# Tuning a minibinder against Staphylococcus acyl-CoA dehydrogenase

The starting design is a helical, 85-residue minibinder with no reliably predicted way of sitting on its target, a Staphylococcus acyl-CoA dehydrogenase (possibly just one domain of it). All structures and binding effects here are computed estimates that only experiments could confirm.

Target sequence: MCGVTNMNDMDNSFLITTEIQRKWIEKFKVIGDTFKAKAEYNDQHSQFPYKNIEWLIKEGYGKLTLPKEYGGEGATIEDMVILQSFLGELDGATALSIGWHVSVVGQIYEQKLWSQDMLEQFALKLIMVH

Starting binder: SFSRAARFALQILIDQFFMPLINEYVVNGMSDEEFEKKLDEIMKKVVKILSKRGDSKKAKSLANNVKIAVKVLSKRWRETLKNIQ

In silico complex, binder last:
Amino acid sequence: MCGVTNMNDMDNSFLITTEIQRKWIEKFKVIGDTFKAKAEYNDQHSQFPYKNIEWLIKEGYGKLTLPKEYGGEGATIEDMVILQSFLGELDGATALSIGWHVSVVGQIYEQKLWSQDMLEQFALKLIMVH
Amino acid sequence: SFSRAARFALQILIDQFFMPLINEYVVNGMSDEEFEKKLDEIMKKVVKILSKRGDSKKAKSLANNVKIAVKVLSKRWRETLKNIQ
């Protein structure tokens, strides 16, 4: 038993276990070089990553944590943690910015912080954003 | 520089500070001015935490990005809910 186990051990925190995780990680791999190419420049010049956020919203990431009964993907907190960690490796600013959005949406619906009418109508607007 | 775990921990912390503020702004009619003031106070705390782990300039840049996202999306959410009536 040699050092292979030892070596890998791997600082790798990504255990991919769900279909939602695999779907989004594939999308992140496709766009990853684009996100990384701008990350250092945006960070150094204090520029907000508008294009990255727009891409994520267009691809449906804004409804990641919206429950399925409202037309979202119904991602769990574990799904969100894994996906946000992966996205953060591409661009921390992008991950933090959109992470706020997906976390808040998930909490609003889980805790039912708004009236039922508000929950239904807000979901319609999230689904229609493209 | 920030680790993945640290970024995630800070994201959770932001959620704990932001949820009451977002509800007050979107649902309970908090003014834009008061919302931005309280958001700035929260982001100063975030910068302080992030600066202990690394580059203060990078922490400020990341916090500013989150602040912009919160302001833009929360205002859009509030306007969306007003139009539902």

Each variant is built on, and compared with, the best design so far, called the current lead. Substitutions are always in the binder, and target residues are identified as such.

## 1. Ile22Val

The predicted interface for Ile22Val is likely equal to that of the starting design. Valine shortens a hydrophobic side chain in helix 1 by one carbon. Neither version docks convincingly, so there are no dependable contacts to compare, and isoleucine stays.

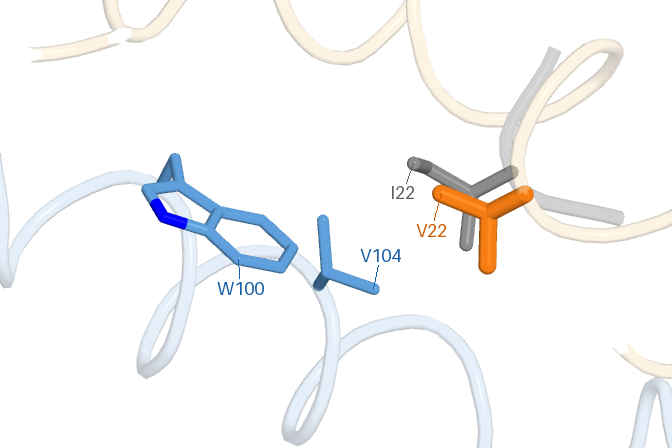
Ile22Val near target Trp100 and Val104, with the old side chain gray, the new one orange and target residues blue. Here and below, any dashes link polar atoms that lie close in one sampled model; the text follows the consensus of the predictions, so the two can differ.

## 2. Ile84Pro

Ile84Pro is modeled here, and it appears to leave binding unaffected. Proline usually disrupts helices, although this one falls at the very end of helix 3. With placement still uncertain, the tie says little about tolerance, and the change is dropped.

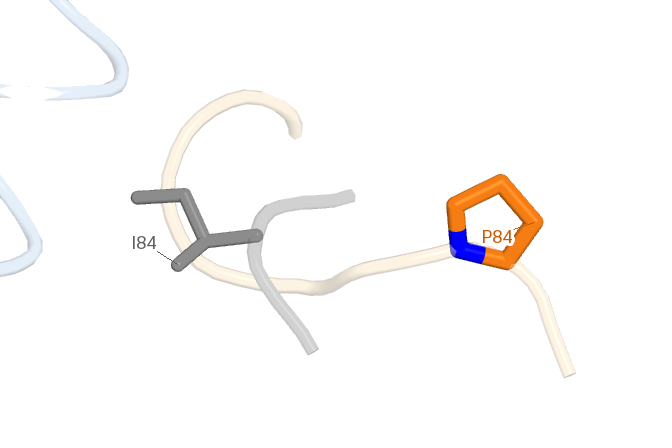
Ile84Pro, with the old binder laid onto the new pose and no target residue close enough to draw.

## 3. Gln11Val

The Gln11Val form is predicted to grip the target about as well as the starting design. It trades a hydrogen-bonding amide in helix 1 for a short hydrophobic branch. No definite binding mode emerges, and glutamine is retained.

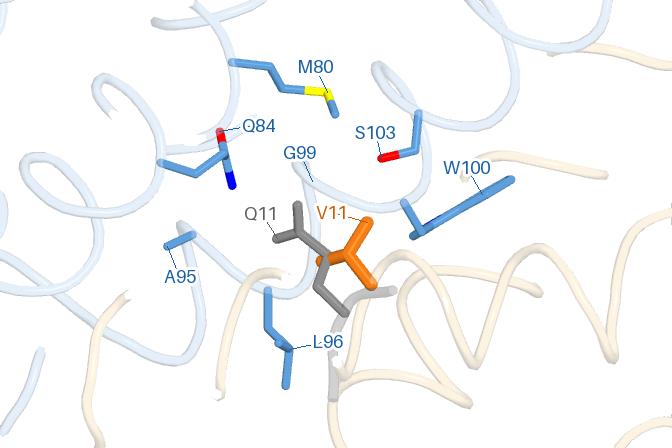
Gln11Val with target Gln84, Leu96, Trp100, Ser103 and their neighbors.

## 4. Asp15Leu + Met19Phe + Val27Ile

The Asp15Leu + Met19Phe + Val27Ile variant is expected to bind on par with the starting design. Together these changes remove a charge and add hydrophobic bulk along helix 1. That is not enough to settle the binder in place, and none is kept.

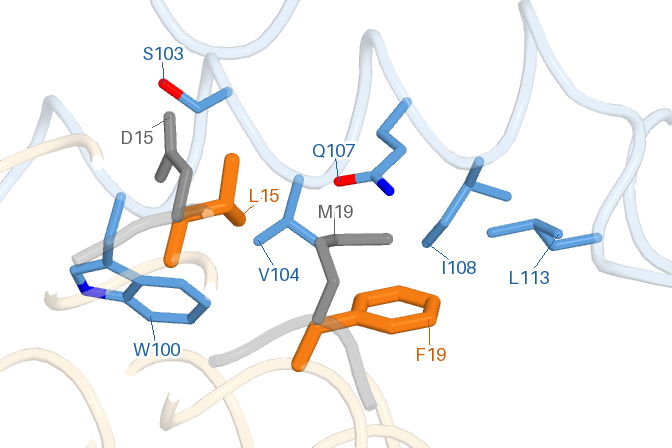
Met19Phe and Asp15Leu with target residues including Ser103, Val104, Gln107 and Leu113.

## 5. Arg76Tyr

When Arg76Tyr is introduced, predicted binding holds steady. An aromatic ring replaces a positive charge in helix 3, but the docking remains unresolved. The starting design is still the current lead.

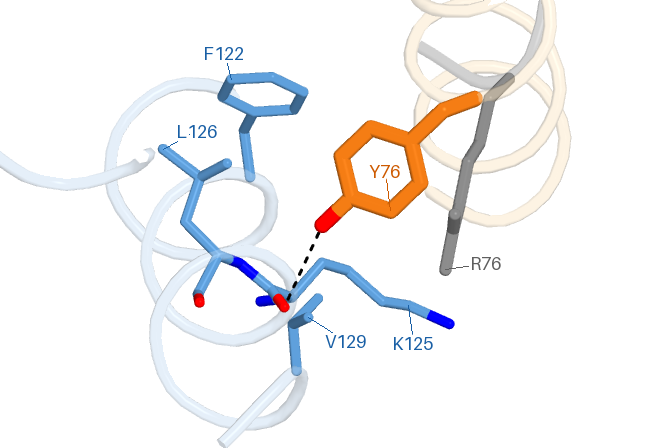
Arg76Tyr with target Phe122, Lys125, Leu126 and Val129.

## 6. Met19Leu + Asn65Ser

The predicted interface for Met19Leu + Asn65Ser is likely better than that of the current lead. The binder now has a credible placement. Leu19 in helix 1 rests against target Gln107 and Leu113, while Ser65 in helix 3 meets target Phe48 and hydrogen-bonds through its backbone to target Ser97.

Leucine is less flexible than methionine, and serine is smaller than asparagine, so either could help the helices seat. Their contributions cannot be separated here. Both go into the new lead.

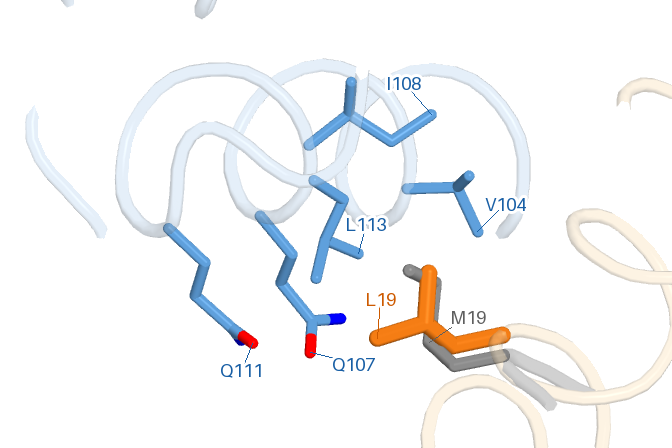
Met19Leu with target Val104, Gln107, Ile108, Gln111 and Leu113.

## 7. Asp15Leu + Ser65Ala + Leu73Tyr

Modeling Asp15Leu + Ser65Ala + Leu73Tyr suggests that the combination impairs binding. Asp15 had a hydrogen bond to target Ser103, whereas leucine simply lies against target Ser103 and Gln107. Ala65 only grazes target Phe48 and Ser97, and the backbone hydrogen bond is gone. Tyr73 contacts target Trp100, as leucine did.

Binder Arg7, Ile22 and Ala69 pick up contacts without rescuing the result. The lost hydrogen bonds are a plausible cause, as is extra bulk at 73, but no single substitution can be blamed. All three are discarded.

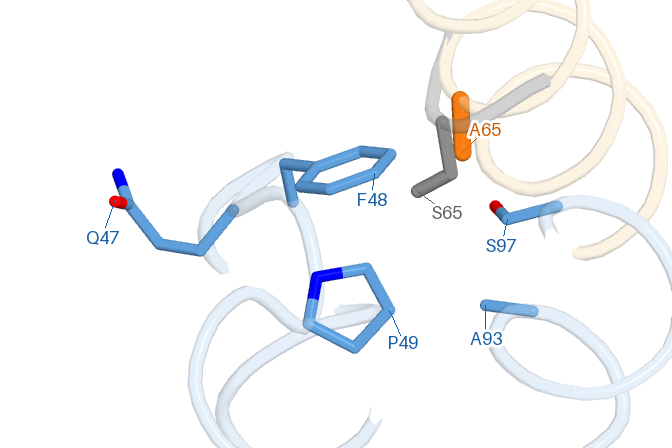
Ser65Ala with target Gln47, Phe48, Pro49, Ala93 and Ser97.

## 8. Leu19Tyr

The Leu19Tyr form is predicted to grip the target less tightly than the current lead. Leucine was nestled against target Gln107 and Leu113, and with tyrosine the whole binder loses its well-defined placement. A long, rigid ring with a polar tip probably fits this spot poorly. Leu19 stays.

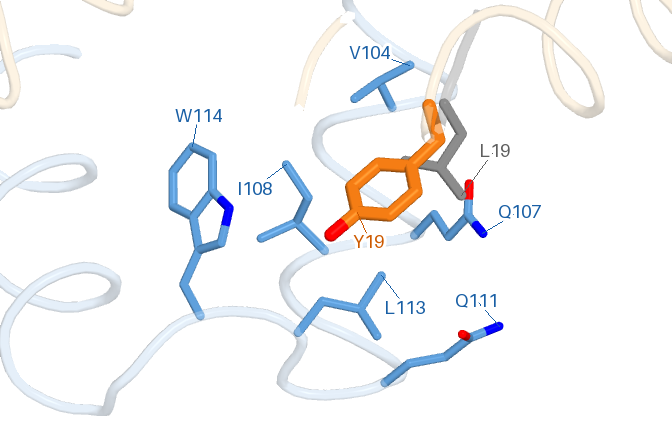
Leu19Tyr with target residues including Gln107, Ile108, Leu113 and Trp114.

## 9. Leu73Thr

The Leu73Thr variant is expected to bind far more strongly than the current lead. Both side chains contact target Trp100 from helix 3, and elsewhere binder Trp77 loses its contact with target Trp114, so the contacts alone do not explain the gain.

One possibility is that the shorter threonine lets the helix settle more comfortably over the large indole ring. That would be consistent with tyrosine appearing here in a weaker combination. Thr73 is carried forward.

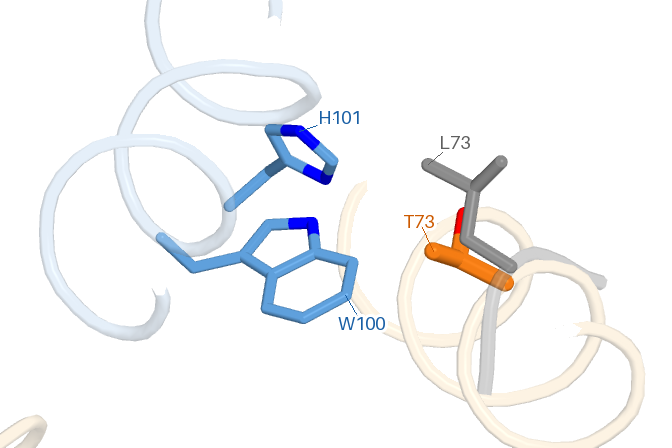
Leu73Thr beside target Trp100 and His101.

## 10. Arg7Val + Leu62Ser + Arg76Glu

When Arg7Val + Leu62Ser + Arg76Glu is introduced, predicted binding improves. Arg7 in helix 1 merely brushed target Ser85, while valine sits against target Val81 and Gln84. In helix 3, Ser62 gives up most of leucine's contact with target Ala93 and Leu96. Position 76 has no persistent target partner with either charge.

The compact hydrophobic fit at 7 is the most visible gain, but the edits also make the binder less positive, and none is tested alone. All three join the lead.

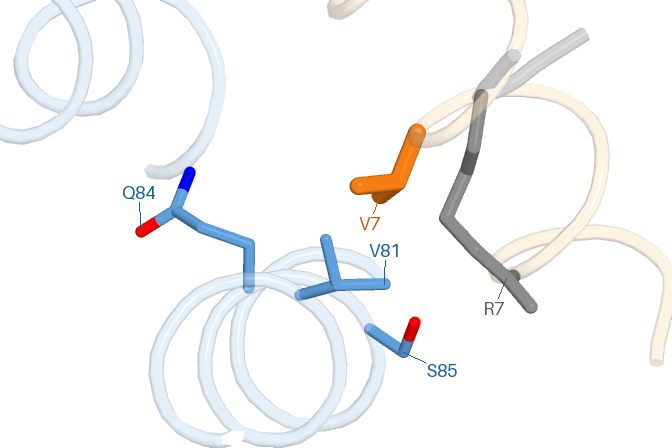
Arg7Val with target Val81, Gln84 and Ser85.

## 11. Ile84Tyr

The predicted interface for Ile84Tyr is likely equal to that of the current lead. Isoleucine touches target Asp117, Met118 and Gln121. Tyrosine keeps only the last of these and adds a hydrogen bond to it, while binder Arg4 gains contact with target Ser85. Broader packing and a polar bond seem to trade evenly, so Ile84 remains.

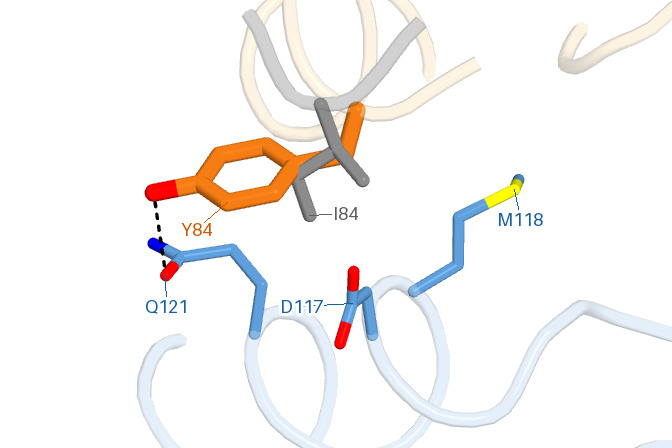
Ile84Tyr with target Asp117, Met118 and Gln121.

## 12. Ala69Val

In the model, Ala69Val appears to leave binding unaffected. Valine extends this helix 3 position's reach from target Trp100 to target Phe48 and Ser97 as well.

Across in helix 1, Phe18 gains target Trp100 and Leu19 swaps target Leu113 for Val104, but Leu10 and Ile14 lose target Leu96 and Ser103, respectively. The added bulk may just redistribute the packing. Alanine is kept.

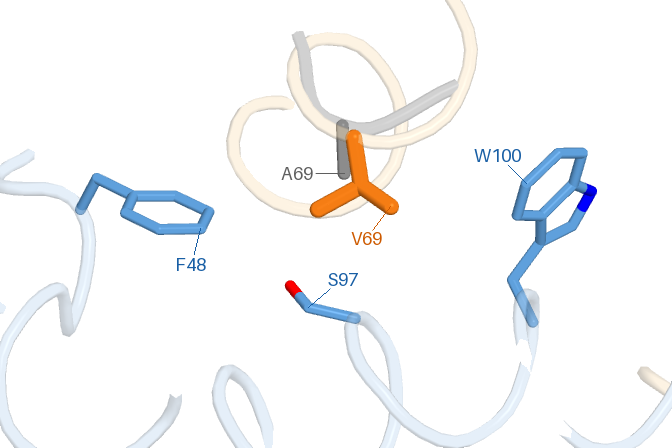
Ala69Val with target Phe48, Ser97 and Trp100.

## 13. Thr80Phe

The Thr80Phe form is predicted to grip the target about as tightly as the current lead. Threonine, late in helix 3, touches target Lys125, and the ring also reaches target Gln121 and Phe122. The larger footprint brings no clear benefit, perhaps because it lies toward the rim of the interface. Thr80 stays.

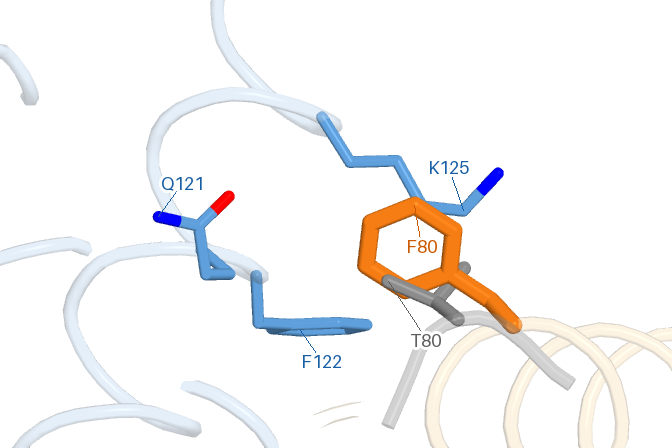
Thr80Phe with target Gln121, Phe122 and Lys125.

## 14. Val66Met

The Val66Met variant is expected to bind more strongly than the current lead. Valine in helix 3 reaches only target Leu96. Methionine keeps that contact and extends to target Trp100, which binder Ala69 no longer touches.

A flexible, sulfur-containing chain suits an aromatic surface, and spanning these two hydrophobic residues probably accounts for the improvement. Met66 becomes part of the lead.

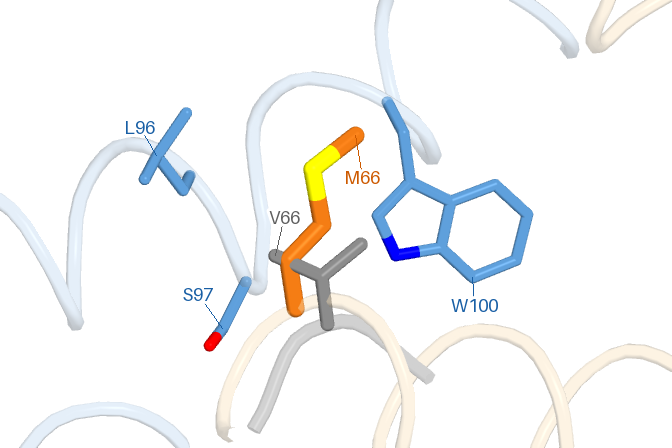
Val66Met with target Leu96, Ser97 and Trp100.

## 15. Ile22Val + Ala69Ser

When Ile22Val + Ala69Ser is introduced, predicted binding holds steady. The shorter Val22 retains little of isoleucine's contact with target Trp100. Ser69 keeps alanine's contacts with target Phe48 and Ser97, and adds hydrogen bonds to the target's Ser97 backbone and to its Trp100. The effects could cancel, or both could be small. Neither substitution is adopted.

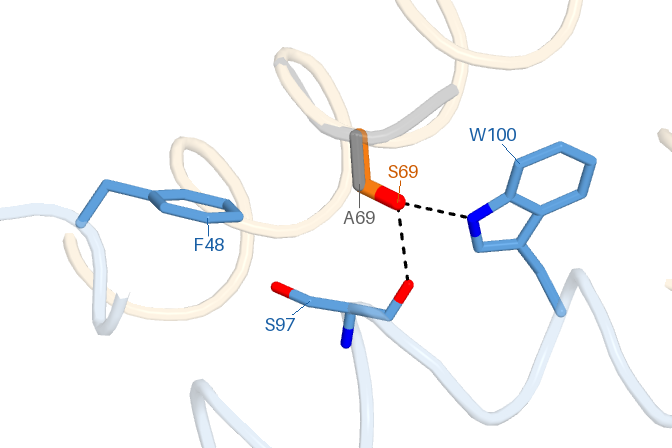
Ala69Ser with target Phe48, Ser97 and Trp100.

## 16. Ser62Leu + Ala69Ser + Thr80Glu

The predicted interface for Ser62Leu + Ala69Ser + Thr80Glu is likely on a level with the current lead's. Ser62 touches target Ala93, and restoring leucine adds target Gly92 and Leu96. Ser69 forms the same two hydrogen bonds. Glu80 stays against target Lys125 and also hydrogen-bonds to target Gln121.

Binder Leu19 and Leu81 gain contacts, while binder Lys58 loses its packing against target Asp43. The tie hints that serine at 62 was not essential to the earlier improvement. The lead is unchanged.

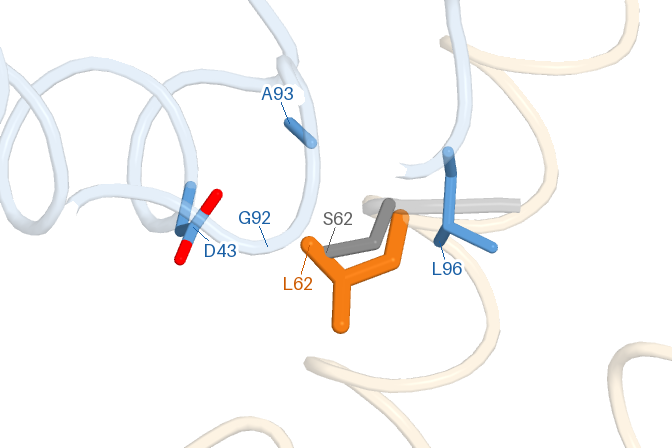
Ser62Leu with target Asp43, Gly92, Ala93 and Leu96.

## 17. Phe8Val + Asn23Asp + Ala69Ser

Modeled together, Phe8Val + Asn23Asp + Ala69Ser appear to leave binding unaffected. In helix 1, Phe8 has no consistent target contact, and valine only skims target Val81. Asp23 preserves asparagine's hydrogen bond to target Trp114, presumably because both can accept one, and adds contact with target Leu113.

Ser69 again makes its two bonds, while binder Arg4 and Ile22 lose target Phe14 and Trp100, respectively. None of the changes is carried forward.

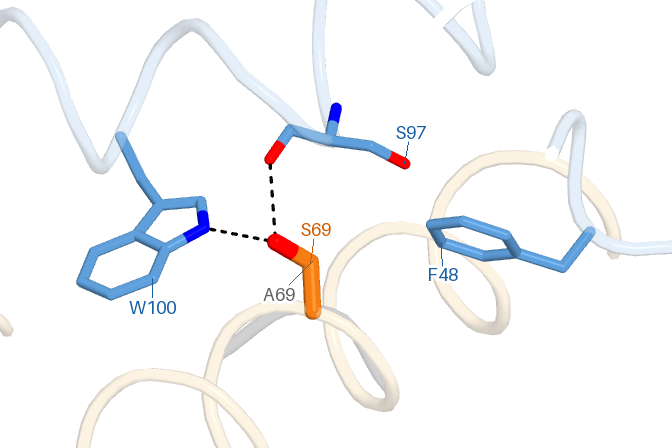
Ala69Ser among target Phe48, Ser97 and Trp100.

## 18. Ala69Ser

The Ala69Ser form is predicted to grip the target just as tightly as the current lead. On its own, serine still contacts target Phe48 and Ser97 and makes both hydrogen bonds, and binder Leu19 gains target Val104. The new bonds may only repay the cost of stripping water from the hydroxyl. Alanine stays.

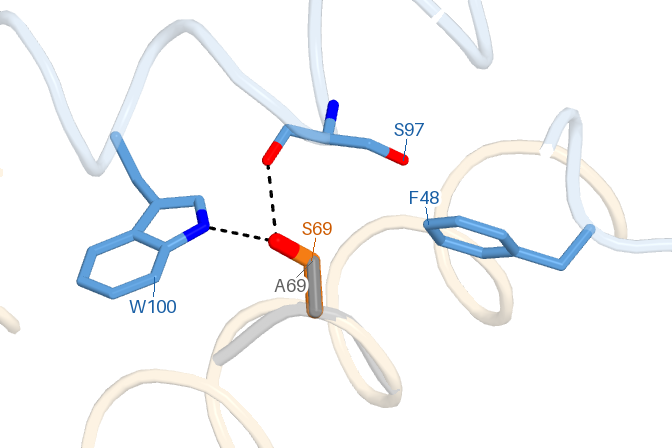
Ala69Ser beside target Phe48, Ser97 and Trp100.

## The resulting design

The best design is the lead from variant 14, carrying Arg7Val + Met19Leu + Leu62Ser + Asn65Ser + Val66Met + Leu73Thr + Arg76Glu. It is predicted to bind far better than the start, with a confidently modeled interface.

Final binder: SFSRAAVFALQILIDQFFLPLINEYVVNGMSDEEFEKKLDEIMKKVVKILSKRGDSKKAKSSANSMKIAVKVTSKEWRETLKNIQ

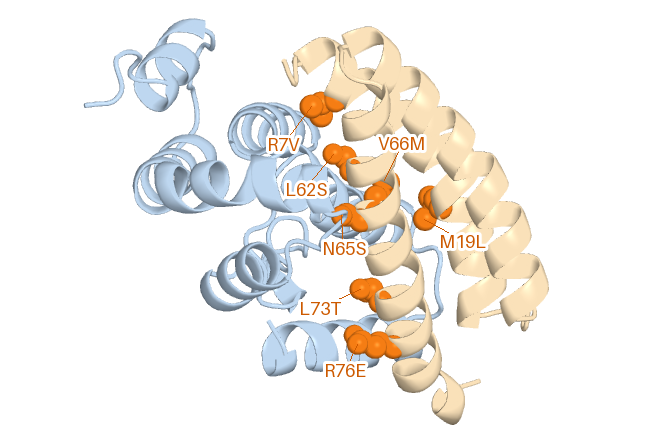
The whole final complex, with the target pale blue, the binder pale orange and side chains that differ from the start as orange spheres.

## What this target wants from a binder

The predictions favor two helices packed around target Trp100, which is contacted by binder Ile14, Ile22, Met66, Val70, Thr73 and Trp77. The clearest individual gains come from a short threonine at 73 and a longer, flexible methionine at 66. Binder Trp77 also spans target His101, Val104, Val105 and Phe122, although it is never varied.

Around that center, the favored design has leucine at 19 against target Gln107 and Leu113, a small serine at 65 by target Phe48 and Ser97, and valine at 7 by target Val81. Support for the last two comes only from combined edits.

Its polar links include binder Gln11 to target Ser103, binder Asp15 to target Gln107, binder Asn23 to target Trp114, and a salt bridge from binder Lys58 to target Asp43. Binder Val26, Val27, Leu81 and Ile84 cover the target's Trp114 and Met118 patch.

The predictions argue against tyrosine at 19, and against combining Leu15 and Ala65 with a bulky Tyr73. Extra bulk or hydrogen bonds at 69, 80 and 84 bring no clear gain, so the models favor matching side-chain size to each spot over simply adding contacts.